# Nanobody variants against a NADAR domain-containing protein

The target is a NADAR domain-containing protein from Dictyostelia, possibly a single domain of it. Its site combines strands bearing hydrophobic side chains with neighbouring loops and a helical surface.

Target sequence: MSDDEHVINFYRPNEIPYGPFSNFSRHTVFYNNVLAKTSEHIFQAMKFEGTQHFNDVLNTKTPGDSAKMGRDRKRPLRKDWEGVKDELMYEICLAKFSQHKDIQKILLETGDATLVEHTGNDSYWGDGGDGSGRNQLGKTLMRVRETIKNNIKN

Starting nanobody (VHH): EVQLVESGGGLVQPGRSLTLSCAASGFDFGLEQMGWYRQAPGKQRELVAAISGDLTGYADSVKGRFTISRDNAKNSIYLQMNSLRPEDTALYYCARMPMGTGSGGIDVWGQGTQVTVSS

Computed backbone of the complex, before any changes:
Amino acid sequence: MSDDEHVINFYRPNEIPYGPFSNFSRHTVFYNNVLAKTSEHIFQAMKFEGTQHFNDVLNTKTPGDSAKMGRDRKRPLRKDWEGVKDELMYEICLAKFSQHKDIQKILLETGDATLVEHTGNDSYWGDGGDGSGRNQLGKTLMRVRETIKNNIKN
Amino acid sequence: EVQLVESGGGLVQPGRSLTLSCAASGFDFGLEQMGWYRQAPGKQRELVAAISGDLTGYADSVKGRFTISRDNAKNSIYLQMNSLRPEDTALYYCARMPMGTGSGGIDVWGQGTQVTVSS
């Protein structure tokens, strides 16, 4: 019973120790030759790659502001967004956790645990609060964890 | 025309310091993201440090030893390199990072300034 696979829930960026798994955590990310305040800023900005809306989103003060702008359909999304968003989230999170050794250690120390963004606010990236959501962010972080493990062995 | 010109490279002994400068012309410097990259012989060009407004980022290998800074009045960025090691030997490039595209291509490179750290 005590040796069963563990589930780690995360959501809020200020939670200890797993707050850094949130894209809202205050960890700068250098990705695709762009320095961003948080992984949320760069993820939301990438919706508008190739237009000046990219800069508008990137330069918002808070990750919440970047997310609000990213949801506002006054700004046209890149045509391929639904086809690239998961791989972009993976690449961005890989950059984040590769560039901050303290949170990399936290991620690696989760071992083989299932990581779940536990929130009623999101059924695609999170679990929808009741476990019905896709938990795509948790799946992405588990993928990042495995990539980093493999890079260290090499 | 947009141009970046690096200076300040040279031959130094291990443990010493150098300051690299990059003067920019042909664009409004204060809004651009800027960075320093380096290329050692036989290796690919790699990020050393980046600056955007008050945000800075560093490669792990230089964190704590190198400091990037910006002087908008002089349209310049700097790289203060302390505690230099032989492994820091490389051609150092100033670069303007793309604004308004997010495509990942560096749109302006300098010609580079050589730093050689040798006893």

None of these binders has been made or assayed, so all structures and outcomes are predictions. Numbering is sequential along each chain and follows no antibody scheme. Each round alters the baseline, the best design so far.

## Round 1: A50I and L55N

Both replacements are in CDR2, where A50 rests on target F30 and L55 covers target L35, A36 and K37. The variant ranks far lower. It has no reliable pose, perhaps because isoleucine crowds F30 or asparagine gives up hydrophobic contact.

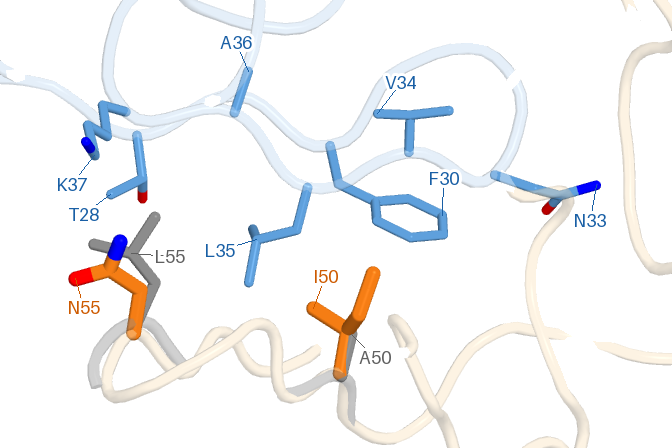
A50I and L55N on the baseline pose near target F30 and L35, with old side chains gray, new ones orange and target residues blue. Dashes in these pictures mark polar contacts in a single prediction; the discussion ignores those that don't recur across predictions.

## Round 2: L55W and G104Q

L55 lies along target L35 to K37, while the backbone of CDR3 G104 hydrogen-bonds to target N33. The predicted loss is large, and the binder's placement becomes uncertain. Either tryptophan's bulk or the loss of glycine's flexibility could be responsible.

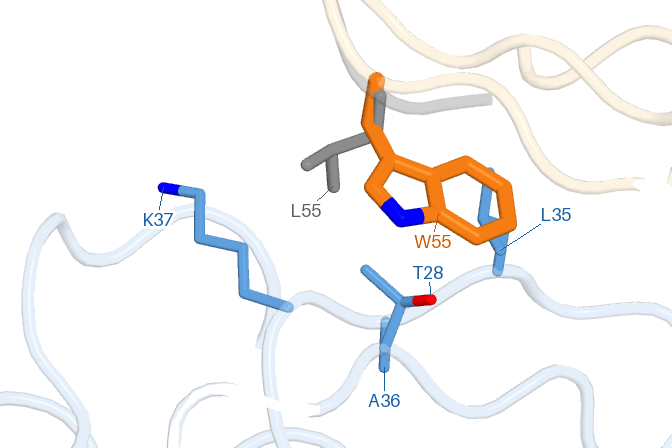
L55W on the baseline pose, beside target L35, A36 and K37.

## Round 3: G57R and G102D

G57 in CDR2 grazes target L35, and G102 in CDR3 bonds through its backbone to target N32. The pair comes out far behind in the prediction, with no dependable pose. These positions may lack room for charged side chains, though neither is tested alone.

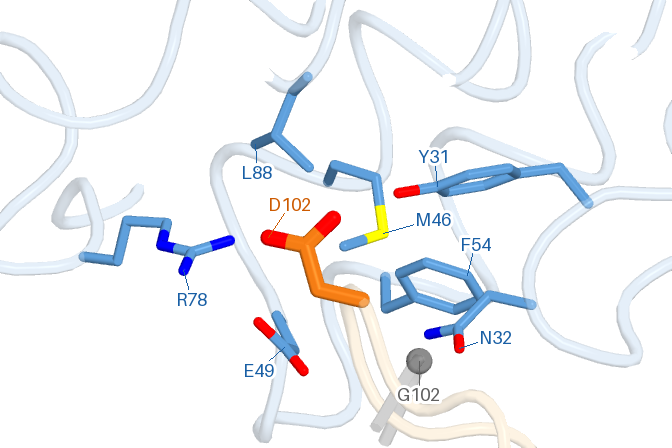
G102D on the baseline pose, near target Y31, N32 and E49.

## Round 4: S52W

S52 in CDR2 makes only marginal contact with target L35. With tryptophan, computed binding goes down. No clear pose emerges, and one possibility is that a broad, rigid ring fits poorly here.

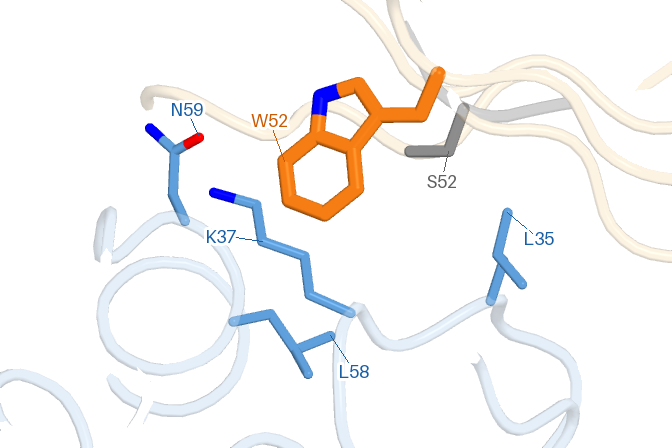
S52W with target L35, K37, L58 and N59.

## Round 5: T101I

T101 in CDR3 shares a main-chain hydrogen bond with target G50. The variant is far inferior by the score and cannot be placed reliably. Isoleucine could make the same bond, so this contact does not explain the loss.

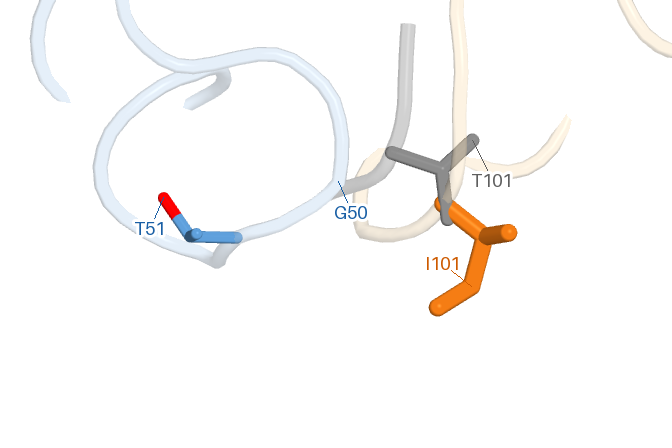
T101I on the baseline pose, beside target G50 and T51.

## Round 6: L31G and P98G

Neither L31 in CDR1 nor P98 in CDR3 touches the target consistently. The variant ranks higher and becomes the baseline.

The pose shifts, and the backbones of G31 and G98 hydrogen-bond to target N59 and N55, respectively. Binder M99 takes over T101's bond to target G50 and meets target Q52, while T101 reaches target Y31. Binder G102 and G104 lose their bonds to target N32 and N33. Glycine's flexibility plausibly lets the loops settle differently, but neither replacement can be credited alone.

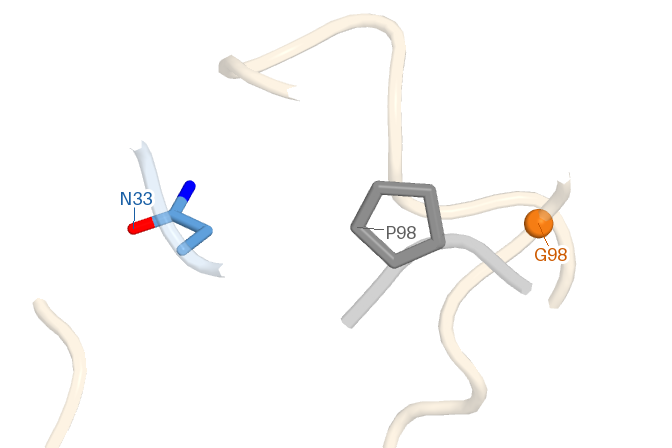
P98G with target N33.

## Round 7: S52E and G57R

Both CDR2 residues brush target L35, and S52 also skims target N59. Computed binding drops sharply, leaving no trustworthy pose. G57R has now appeared in two losing pairs, although a poorly accommodated glutamate charge could also explain this one.

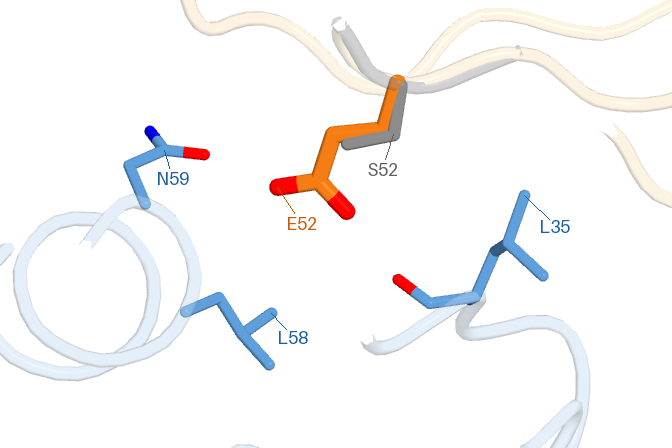
S52E on the baseline pose, near target L35, L58 and N59.

## Round 8: M99T and T101V

In CDR3, M99 lies against target G50, T51 and Q52. T101 sits among target Y31, N32, V34 and M46 and hydrogen-bonds to target E49. The result is a predicted gain, and both replacements are kept.

T99 retains the main-chain bond to G50 but leaves Q52. V101 keeps only its backbone bond to E49 and adds target F54, while binder M97 gains target F54 and L58. Valine has a methyl in place of threonine's hydroxyl, which may suit these largely hydrophobic neighbours, though T99 could also contribute.

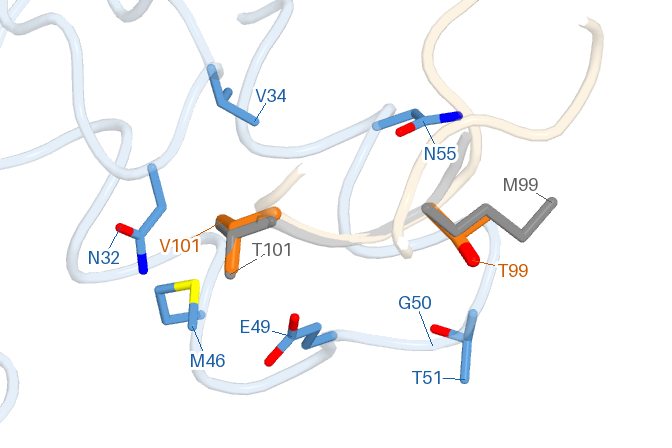
M99T and T101V with target V34, M46, E49, G50 and T51.

## Round 9: Q33F and V101W

Q33 in CDR1 contacts target V34 and L35 and hydrogen-bonds to the L35 backbone. V101 nestles among target Y31, N32, V34, M46 and F54. The variant ranks much lower, with its pose unresolved. Phenylalanine cannot supply glutamine's side-chain bond, and tryptophan may be too broad.

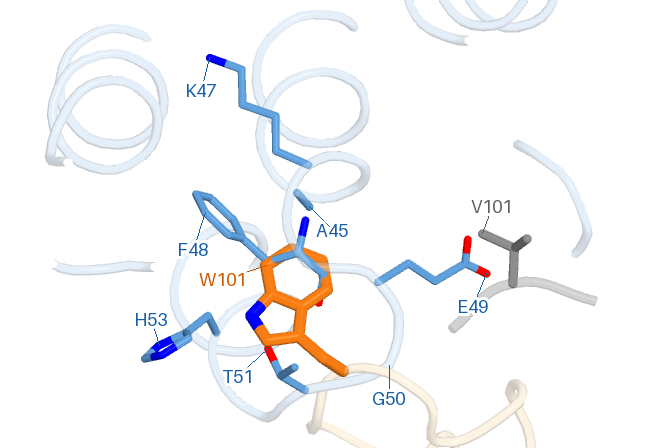
V101W on the baseline pose, near target F48, E49 and G50.

## Round 10: G57F and V101R

G57 lightly touches target F30 and L35, while V101 occupies the patch around target Y31 and V34. Computed binding is about unchanged, and the baseline stays.

In a shifted pose, F57 contacts target F30, L35 and Q99. R101 leaves the patch for a main-chain bond to target G50. Binder G104 gains a bond to target N32, and binder G31 loses its bond to target N59. The gains and losses may cancel.

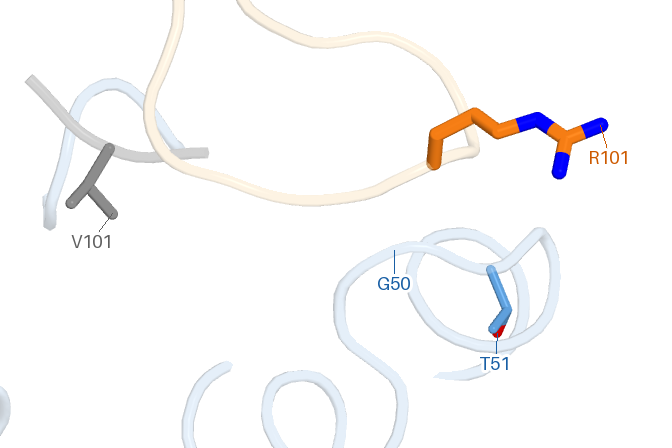
V101R beside target G50 and T51, with the old binder laid onto the new pose.

## Round 11: S52R

S52 scarcely reaches target L35 and N59. Arginine comes out ahead in the prediction and joins the baseline.

R52 lies against target L35 and L58 and hydrogen-bonds to target N55, N59 and the L35 backbone. Its long, flexible chain and multiple donors probably let it bridge strand and helix as serine or tryptophan cannot. Binder Q33 adds a bond to the target N33 backbone, and binder M97 trades target F54 and L58 for N33.

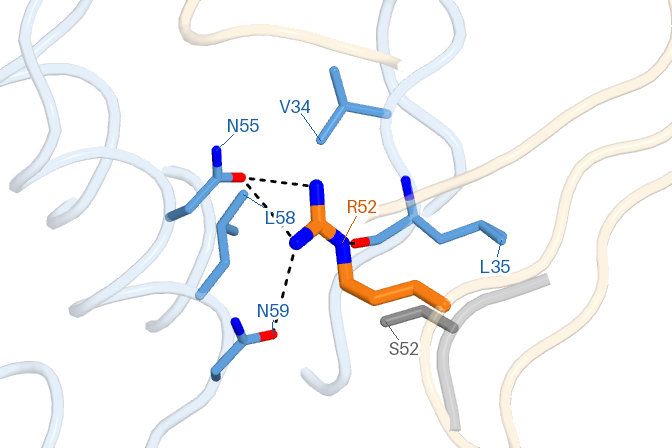
S52R with target L35, N55, L58 and N59.

## Round 12: R52M and V101A

R52 bonds to target L35, N55 and N59, and V101 contacts target Y31, N32, V34 and M46. The pair brings a large predicted loss. M52 makes only glancing contacts, while A101 touches N32 and bonds through its backbone to target E49. Losing arginine's bonds and valine's packing may both matter.

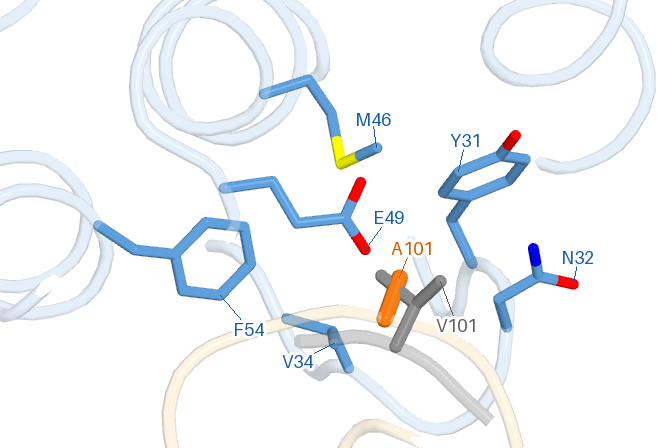
V101A with target Y31, N32, V34 and M46.

## Round 13: L55K and Y58R

In CDR2, L55 covers target L35 to K37, and Y58 just reaches target F30. The variant falls far behind in the prediction and has no convincing pose. Lysine may substitute poorly for leucine's hydrophobic surface, but Y58R could share the blame.

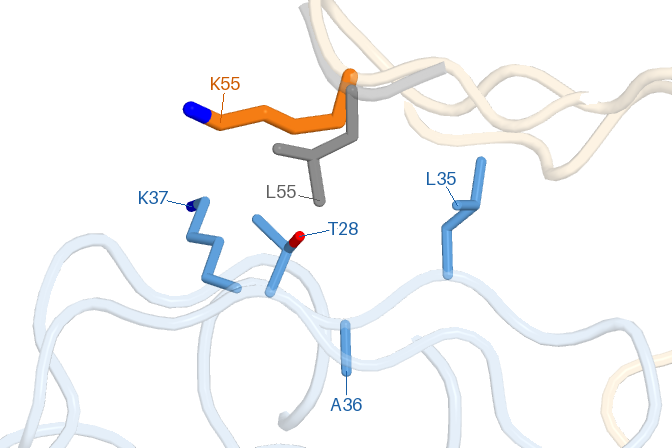
L55K on the baseline pose, beside target L35, A36 and K37.

## Round 14: G100K

G100 in CDR3 has faint contact with target V34, E49 and F54. The variant ranks about level and is not carried forward. K100 rests on target E49 and G50, and binder V101 regains contact with E49 and F54. Lysine appears tolerated, though the added contacts bring no clear benefit.

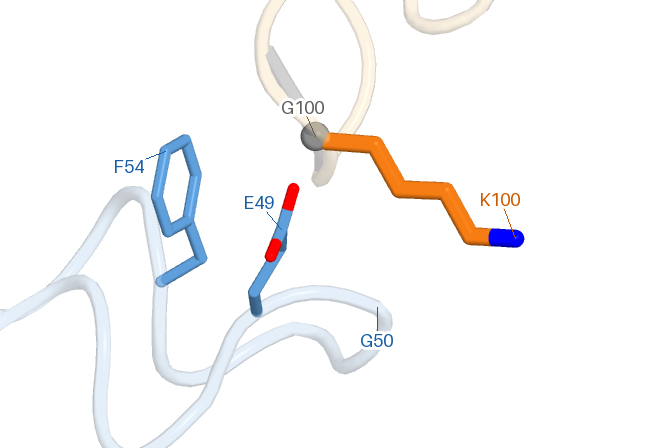
G100K with target E49, G50 and F54.

## Round 15: Q33F and G100M

Binder Q33 hydrogen-bonds to the backbones of target N33 and L35, while G100 grazes target V34, E49 and F54. Computed binding goes down steeply, and the pose is uncertain. Since position 100 accepts a long lysine, the loss of glutamine's bonds is the likelier cause, though it is not isolated.

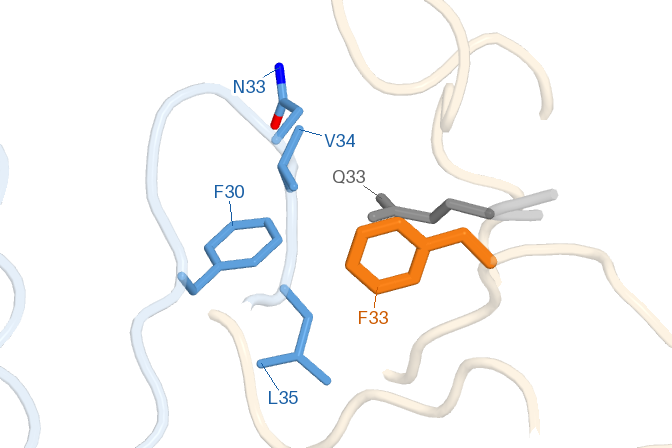
Q33F with target F30, N33, V34 and L35.

## Round 16: A50W

A50 sits against target F30 and L35. Tryptophan is far inferior by the score. W50 touches the same residues, but framework L47 loses contact with target N33, suggesting that the ring props the surfaces apart.

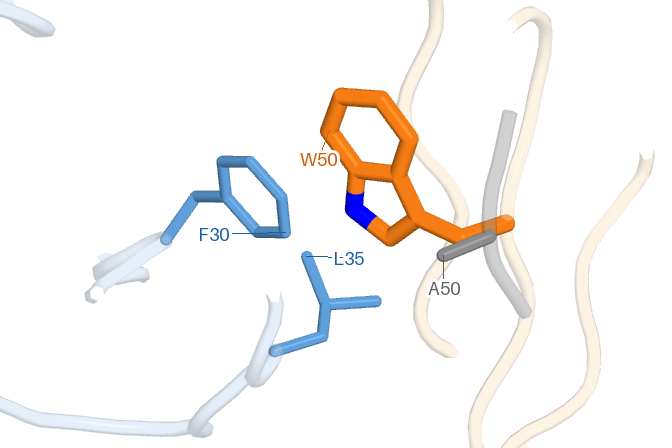
A50W with target F30 and L35.

## The best design and what the target favors

The best design comes from round 11 and carries L31G, S52R, P98G, M99T and T101V. It ranks far higher than the start, and its interface is predicted with confidence.

Final sequence: EVQLVESGGGLVQPGRSLTLSCAASGFDFGGEQMGWYRQAPGKQRELVAAIRGDLTGYADSVKGRFTISRDNAKNSIYLQMNSLRPEDTALYYCARMGTGVGSGGIDVWGQGTQVTVSS

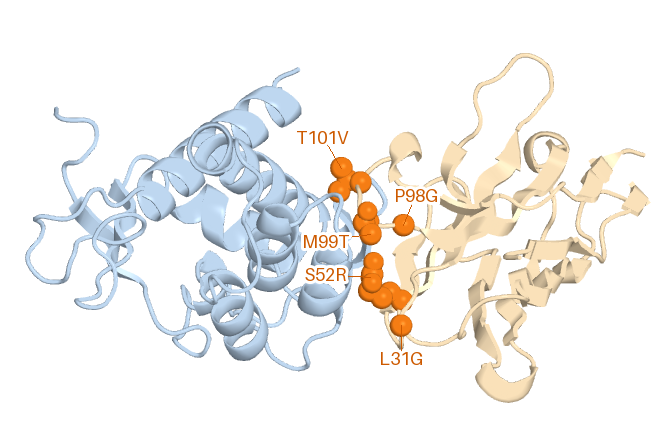
The final complex, with the target pale blue, the binder pale orange and side chains that differ from the start as orange spheres.

Along the target's strands, the predictions favor a small alanine at binder position 50, leucines at 47 and 55 for hydrophobic packing, and glutamine at 33 to bond with the target backbone. The clearest single preference is arginine at 52, which links target L35 to N55 and N59.

In the binder's loops, they favor glycines at 31 and 98, and threonine at 99 with valine at 101, each supported as a pair. V101 meets the target's Y31, V34 and M46 patch, M97 rests on target N33 and V34, and T99 and G102 supply main-chain bonds.

The predictions disfavor tryptophan at binder positions 50 and 52, and isoleucine at 101 in the starting design. Paired replacements also argue, less directly, against Q33F, G57R and exchanging L55 for a polar, charged or bulky residue.